Side chains at the interface of a nanobody and an ABM domain protein

The target is an ABM domain-containing protein from Ilyonectria: MGIELPPIPEGEFIIIGTVYAKPEYLEEIKHLMRRSLQLAESEPGVLDLVVSYHPDEPTTFYAYERYTGREAYEKHTASKEFLEFSNCDFFARPPFIKVTQKI

The starting nanobody, numbered sequentially along its chain, is: QVQLQESGGGLVQPGGSLRLSCAASGDISDLIFMGWYRQSPGKQRELVATISSDGFEIHVYSVKGRFTISRENAKNAWYLQMNSLKPEDTGVYYCHAIFIGRPASWGQGTQVTVSS

Predicted complex (target, then binder):
Amino acid sequence: MGIELPPIPEGEFIIIGTVYAKPEYLEEIKHLMRRSLQLAESEPGVLDLVVSYHPDEPTTFYAYERYTGREAYEKHTASKEFLEFSNCDFFARPPFIKVTQKI
Amino acid sequence: QVQLQESGGGLVQPGGSLRLSCAASGDISDLIFMGWYRQSPGKQRELVATISSDGFEIHVYSVKGRFTISRENAKNAWYLQMNSLKPEDTGVYYCHAIFIGRPASWGQGTQVTVSS
């Protein structure tokens, strides 16, 4: 699945995202998200990457992603780990994404 | 187009064993999960076990320790060894494959019946 972003500002930015999983693929999508989180620990341009959920809504995930810039974001999203996550038929609806900047 | 064919279902007594096989035909170079789902009458399909292309295994709690998933890459095949079968394991078992960038494929199903 190709995810279209709003224009990315120069310099550091933050992505606020929501992922809506199909219930039948919940365990598969969680595995792929965890692989992306593990990859991010080794990417100096990924300053934070956190995915969380509320137990009462177990198929909705909230992402906070902070990047040093466009190049870091493009490197992370071109990875095998991210492409496997983003291009499979796991989503009940398109992910929601907002590009923001730190005050 | 990938086709999946299950085999190995049948009737078995509680405590017995069955081995399900799935053979894939066509191009599976972009396969990322291969596994098994089941459907009991009146219920939705549920995951039983799946294995990722890099070897990570997921089993649902109710079958953990009793079922083993395995794969044979040279034959484009994967298997579900089902031990210590219980009446609640009765259902139609579907072979299932998830691919990058295209719809998942389902087999047509094989009946497993565990009856006393």

All structures and binding outcomes here are computed from models, and none is measured.

The first trial makes three binder swaps: Ser52Pro in CDR2, and Ile98Gln and Phe99Tyr in CDR3. Ile98 lies against target Tyr25, Glu28, Cys88 and Phe90, while Ser52 grazes target His31 and Phe99 grazes target Cys88. If we introduce these swaps, we see looser predicted binding, so the start remains the running best. Pro52 meets target His31, but Gln98 keeps only target Phe90, Tyr99 has no steady partner, and binder His96 loses its hydrogen bond to target Tyr25. A polar amide probably suits this largely hydrophobic patch poorly.

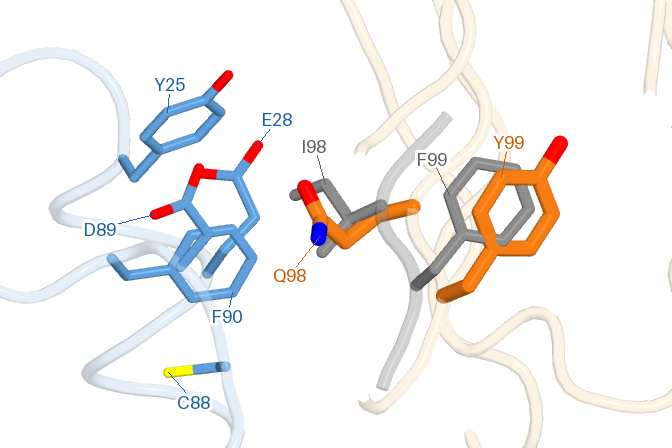
Ile98Gln and Phe99Tyr are shown with old side chains in gray, new ones in orange, and target Tyr25, Glu28, Cys88, Asp89 and Phe90 in blue. Dashes in these pictures mark polar contacts in a single prediction; a bond that most other predictions lack is treated as absent in the text.

The second trial pairs Phe33Trp in CDR1 with Phe56Tyr in CDR2. Phe33 sits among target Glu28, His31, Leu32 and Phe90, and Phe56 rests on target His31. According to the prediction, the pair makes the binder far worse at holding the target. No reliable binding arrangement emerges, so we cannot read new contacts. The larger indole may not fit the space around position 33.

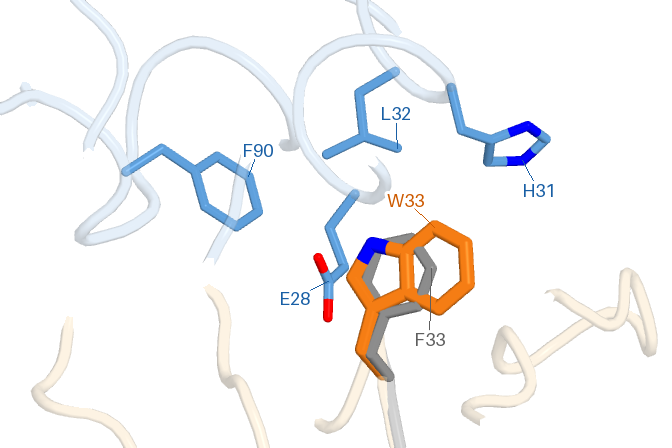
Phe33Trp is overlaid on the earlier pose, beside target Glu28, His31, Leu32 and Phe90.

The third trial combines Thr50Tyr in CDR2 with Ile100Leu in CDR3, where the old residues touch target Glu28 and Glu84 respectively. The predicted change in binding is a large decrease. The model cannot place this variant with confidence. Crowding from a ring in place of a compact threonine is plausible, though neither swap is tested alone.

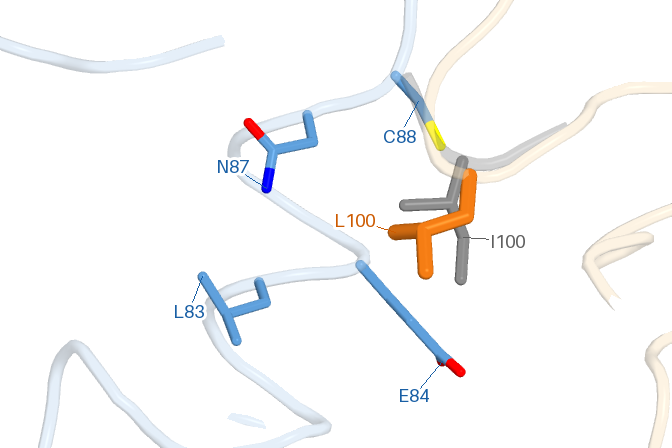
Ile100Leu is overlaid on the earlier pose, near target Leu83, Glu84, Asn87 and Cys88.

The fourth trial makes Ile32Leu in CDR1, along with Phe56Tyr and Ile98Leu. Ile32 touches target Glu84 and Cys88, Phe56 touches target His31, and Ile98 occupies the patch around target Tyr25 and Phe90. With these installed, the design is predicted to be a superior binder, and it becomes the running best. Binder Leu32 keeps both partners and also reaches the target's own Leu32. Tyr56 stays on target His31, Leu98 lies on target Tyr25 and Phe90, and binder framework Tyr37 gains packing against target Glu24. Leucine branches farther from the backbone than isoleucine, which may improve the fit while preserving hydrophobic character. Since Tyr56 is tolerated here, Trp33 is the likelier culprit in the second trial.

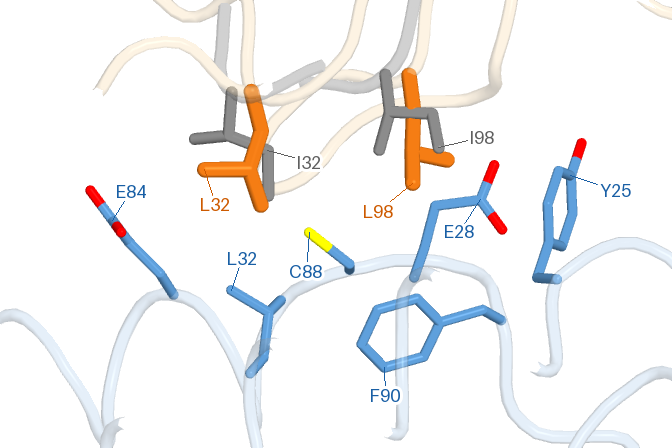
Ile98Leu and Ile32Leu appear with target Tyr25, Glu28, Leu32, Glu84, Cys88 and Phe90.

The fifth trial makes Phe33Leu, Asp54Pro, Tyr56Ile and Leu98Thr. Asp54, in CDR2, forms a salt bridge with target Arg35, the rings at 33 and 56 both meet target His31, and Leu98 covers target Tyr25 and Phe90. Looking at this set, the computed verdict is strongly unfavorable. No dependable complex forms in the model, perhaps because a charge pair and much packing surface disappear together.

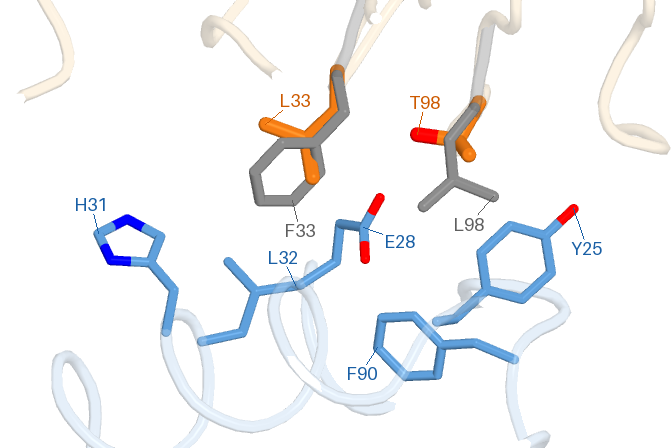
Phe33Leu and Leu98Thr are overlaid on the earlier pose, with target Tyr25, Glu28, His31, Leu32 and Phe90.

The sixth trial stays within CDR2: Thr50Ser, Asp54Arg, Tyr56Glu and Ile58Ala. The old residues meet target Glu28, Arg35, His31 and Glu27, in that order. If we introduce these swaps, we expect much looser binding. The binder's placement is uncertain, but charge offers an explanation: Arg54 would face target Arg35, turning attraction into repulsion, while the smaller residues at 50 and 58 would offer less packing.

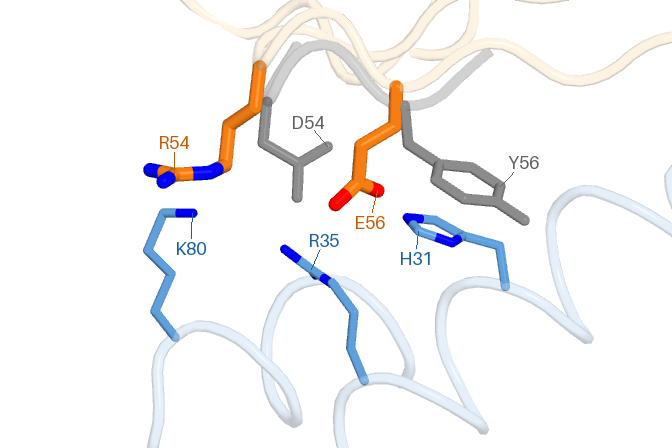
Asp54Arg and Tyr56Glu are overlaid on the earlier pose, near target His31, Arg35 and Lys80.

The seventh trial makes Leu31Val, Ser52Ala, Ser53Phe and Ile100Phe. Binder Leu31 in CDR1 and Ser53 in CDR2 have no steady partners, Ser52 brushes target His31, and Ile100 touches target Glu84. According to the prediction, these swaps make the binder better at holding the target, and all four enter the running best. Phe53 now lies against target Arg35 and Glu84, Phe100 spreads over target Leu83, Glu84 and Asn87, and binder Asp54 adds a hydrogen bond to target His31. Val31 and Ala52 add no contacts. The rings are the likeliest contributors, since even charged side chains have carbon stretches that a flat ring can cover.

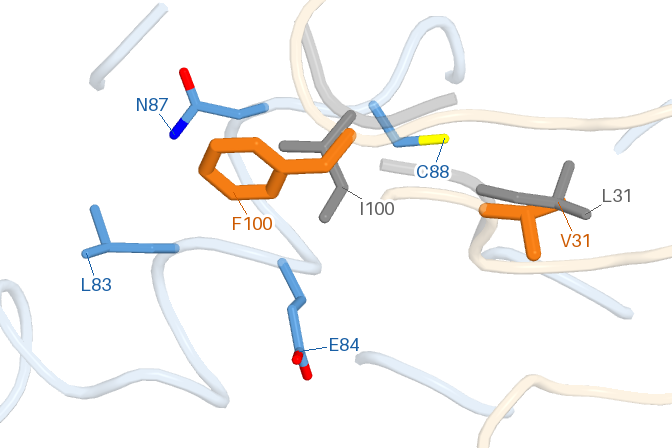
Ile100Phe and Leu31Val appear with target Leu83, Glu84, Asn87 and Cys88.

The eighth trial shifts a proline along CDR3 through Pro103Ser and Ala104Pro. Pro103 has no lasting contact, and Ala104 only skims target Tyr25. The predicted change in binding is an increase, so both swaps join the running best. Pro104 rests against target Asp89, which Ser103 touches lightly. The gain may come from that contact or from stiffening the loop at a more useful point.

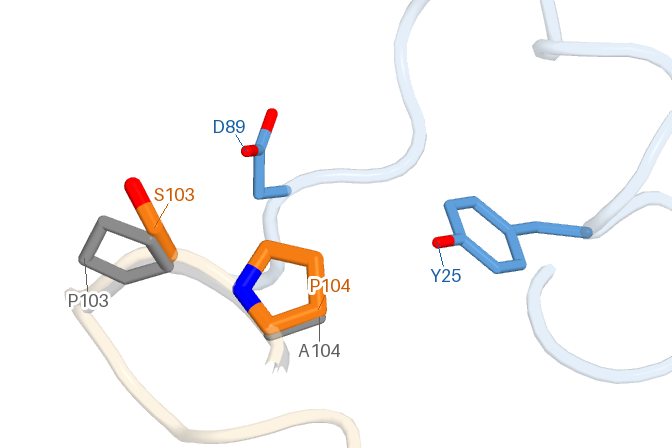
Ala104Pro and Pro103Ser appear with target Tyr25 and Asp89.

The ninth trial makes Phe33His, His96Trp, Ser103Asn and Pro104Val. Phe33 contacts target Glu28, His31 and Leu32, His96 in CDR3 hydrogen-bonds to target Tyr25, and the other two lie by target Asp89. With these installed, the design is predicted to be a far inferior binder. Its geometry is unresolved. Histidine may be too polar at 33, and tryptophan too bulky to preserve the hydrogen bond at 96.

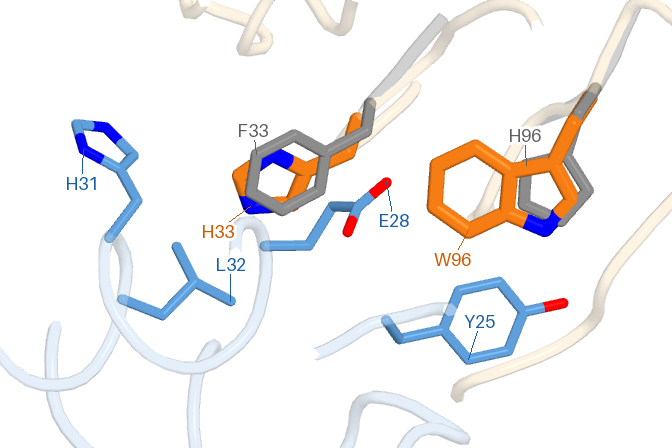
Phe33His and His96Trp are overlaid on the earlier pose, beside target Tyr25, Glu28, His31 and Leu32.

The tenth trial pairs Phe53Tyr with Leu98Ala. Phe53 covers target Arg35 and Glu84, and Leu98 now touches target Tyr25, Glu28 and Cys88. We can annotate the pair as probably neutral for predicted binding, and the running best stands. Tyr53 both packs against and hydrogen-bonds to target Arg35, Lys80 and Glu84. Ala98 touches only target Phe90, which binder Phe33 also picks up. A gain at 53 may offset a loss at 98, or both effects may be small, since surface hydrogen bonds compete with water.

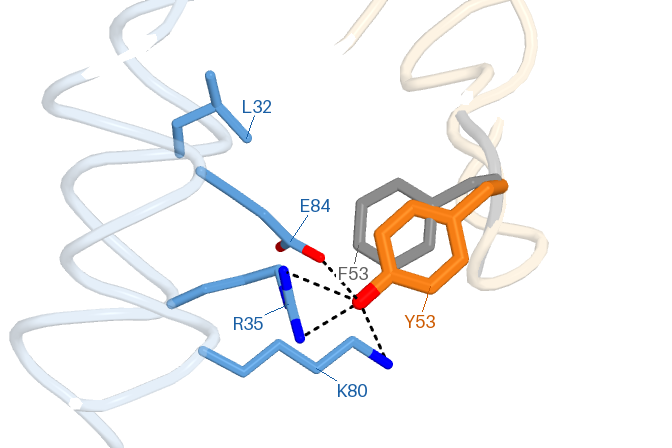
Phe53Tyr appears with target Leu32, Arg35, Lys80 and Glu84.

The eleventh trial makes Leu32His, Asp54Pro, Phe99Leu and Arg102Gln. Binder Leu32 sits on target Glu84 and Cys88, Asp54 bonds to target His31 and Arg35, and the two CDR3 residues make glancing contacts around target Asp89. Looking at these swaps, the predicted verdict is strongly unfavorable. There is no trustworthy structure to inspect, but proline cannot replace the aspartate's polar bonds and may also distort CDR2.

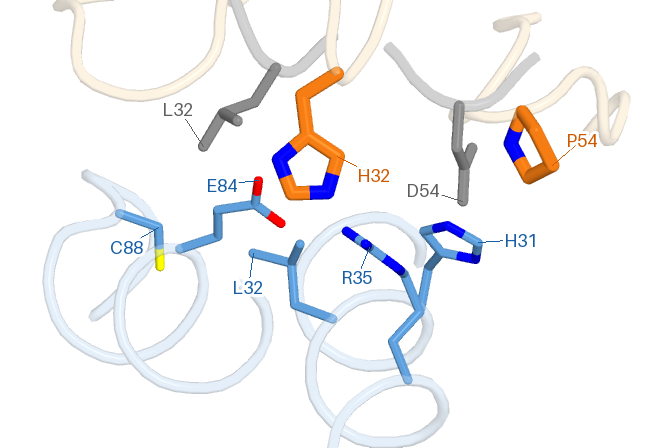
Leu32His and Asp54Pro appear with target His31, Leu32, Arg35, Glu84 and Cys88.

The twelfth trial makes Phe53Arg, Phe99Gln and Phe100Gln. The rings at 53 and 100 share target Glu84, while Phe99 skims target Asn87, Cys88 and Asp89. If we introduce these swaps, we see much looser binding in the model. Arg53 forms a salt bridge with target Glu84 but sits near the like charge of target Lys80. Gln100 retains only target Glu84, Gln99 has no steady contact, and binder Leu32 and Leu98 both leave target Cys88. One new salt bridge apparently cannot repay the repulsion and lost packing.

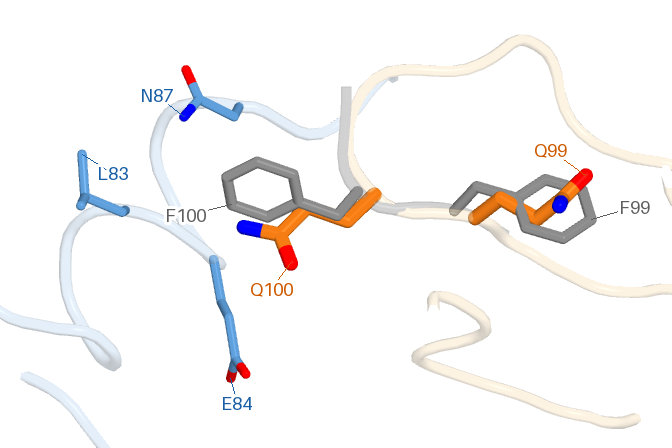
Phe100Gln and Phe99Gln appear with target Leu83, Glu84 and Asn87.

The thirteenth trial combines Ile58Phe with the reversion Leu98Ile. Ile58 touches target Glu27, and Leu98 touches target Tyr25, Glu28 and Cys88. According to the prediction, the binder becomes worse at holding the target. Phe58 finds no additional partner, and Ile98 trades target Cys88 for Phe90. Binder Leu32, Thr50 and Pro104 lose target Cys88, Glu28 and Asp89 respectively, suggesting that the new shapes shift how the whole binder sits.

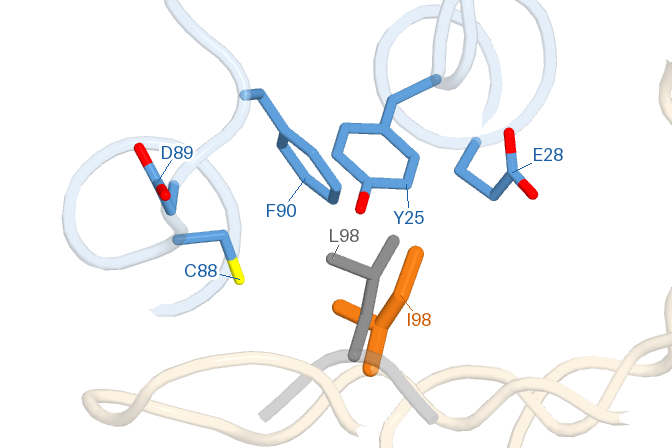
Leu98Ile appears with target Tyr25, Glu28, Cys88, Asp89 and Phe90.

The fourteenth trial makes Asp54Ser, Tyr56His, Ile58Val and Phe100Asn. The three CDR2 residues line the target helix bearing Glu27, His31 and Arg35, while Phe100 covers target Leu83, Glu84 and Asn87. The computed change in binding is a large decrease, with no convincing placement of the binder. Losing both the salt bridge and a broad hydrophobic contact could account for it.

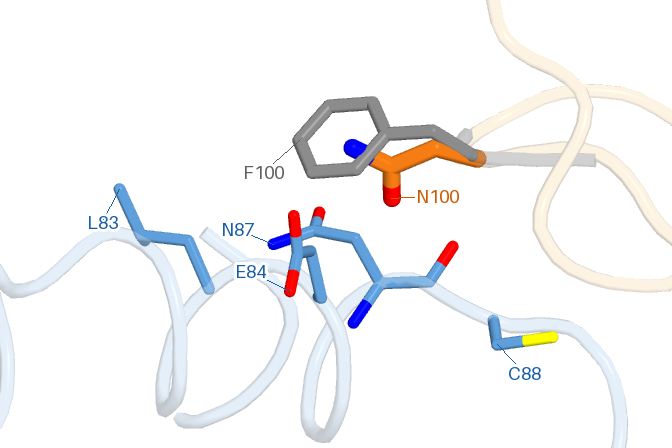
Phe100Asn is overlaid on the earlier pose, near target Leu83, Glu84, Asn87 and Cys88.

The fifteenth trial makes Phe33Arg, Phe53Trp, Ile58Val and Gly101Leu. The first three positions contact the target helix between Glu27 and Arg35, and Gly101 in CDR3 makes a backbone-to-backbone hydrogen bond with target Asn87. With these installed, the design is expected to be a far inferior binder. The model settles on no clear arrangement. Arginine may bury a charge beside target Leu32, and leucine may resist a backbone shape that glycine allows.

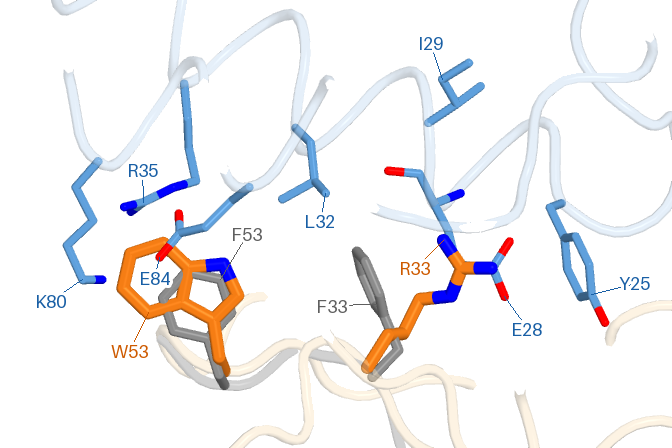
Phe33Arg and Phe53Trp are overlaid on the earlier pose, with target residues including Glu28, Leu32, Arg35 and Glu84.

The sixteenth trial makes Phe33Ile, Phe100Met, Gly101Leu and Arg102Asp. Phe33 sits on target Glu28, His31 and Leu32, Phe100 and Gly101 share target Asn87, and Arg102 grazes target Asp89. Our annotation, from the prediction, is probably a much worse binder. New contacts cannot be assigned, but possible causes include the loss of two rings and the glycine, and an acid placed near target Asp89.

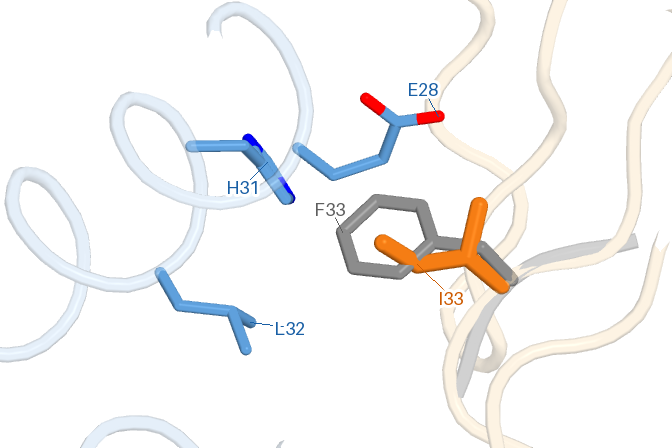
Phe33Ile is overlaid on the earlier pose, beside target Glu28, His31 and Leu32.

The seventeenth trial makes Ala52Tyr, Ile58Leu and Phe99Tyr. Ala52 just reaches target His31, Ile58 rests on target Glu27, and Phe99 skims target Asn87 to Asp89. Looking at this set, the predicted verdict is strongly unfavorable. Tyr52 lies against target His31, Leu32 and Arg35 and hydrogen-bonds to target Arg35 and Glu84. Leu58 moves to target His31, and Tyr99 grazes target Cys88. However, binder Phe53 loses both its partners, and binder Asp54 loses its hydrogen bond to target His31. The tyrosine seems to win its contacts by displacing useful neighbors.

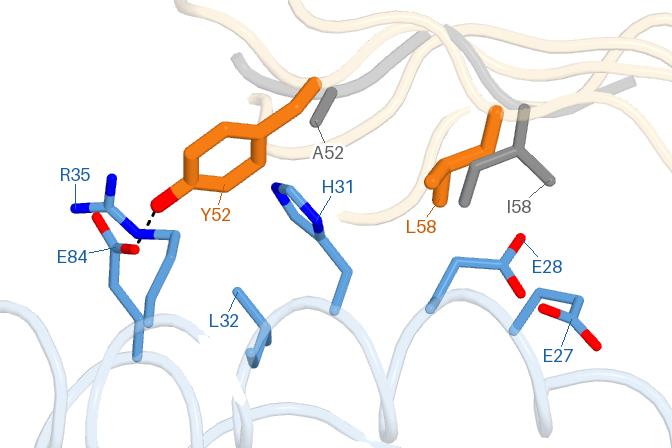
Ala52Tyr and Ile58Leu appear with target Glu27, Glu28, His31, Leu32, Arg35 and Glu84.

The overall best is the design from the eighth trial, which has a confidently modelled interface and is predicted to bind far better than the start. It carries Leu31Val, Ile32Leu, Ser52Ala, Ser53Phe, Phe56Tyr, Ile98Leu, Ile100Phe, Pro103Ser and Ala104Pro.

Its sequence is: QVQLQESGGGLVQPGGSLRLSCAASGDISDVLFMGWYRQSPGKQRELVATIAFDGYEIHVYSVKGRFTISRENAKNAWYLQMNSLKPEDTGVYYCHALFFGRSPSWGQGTQVTVSS

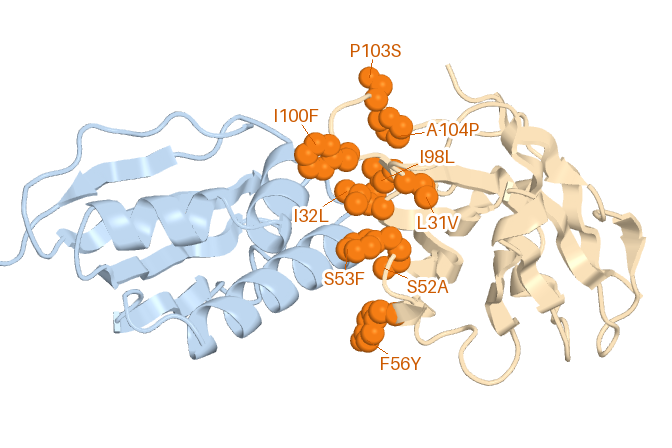
The whole final complex shows the target in pale blue and the binder in pale orange, with side chains that differ from the start as orange spheres.

For this target, the predictions favor a binder that lays hydrophobic side chains across two helical stretches and their adjoining loops. That means phenylalanine at binder position 33 against target Glu28, His31 and Leu32, leucines at 32 and 98 around target Cys88, aromatic rings at 53 and 100 around target Glu84, and proline at 104 beside target Asp89. Binder Leu47, Thr50, Tyr56 and Ile58 complete the packing. The favored polar anchors are binder Asp54 with target His31 and Arg35, binder Tyr37 with target Glu24 and Glu28, binder His96 with target Tyr25, and the binder Gly101 backbone with target Asn87.

The predictions disfavor designs that replace binder Phe33, Asp54 or Gly101, put bulky rings at 50, 52 or 58, place positive charge at 53 or 54, or use a polar amide at 100. Because every trial combines swaps, these preferences are inferences. Taken together, they favor new contacts that leave the existing ones in place.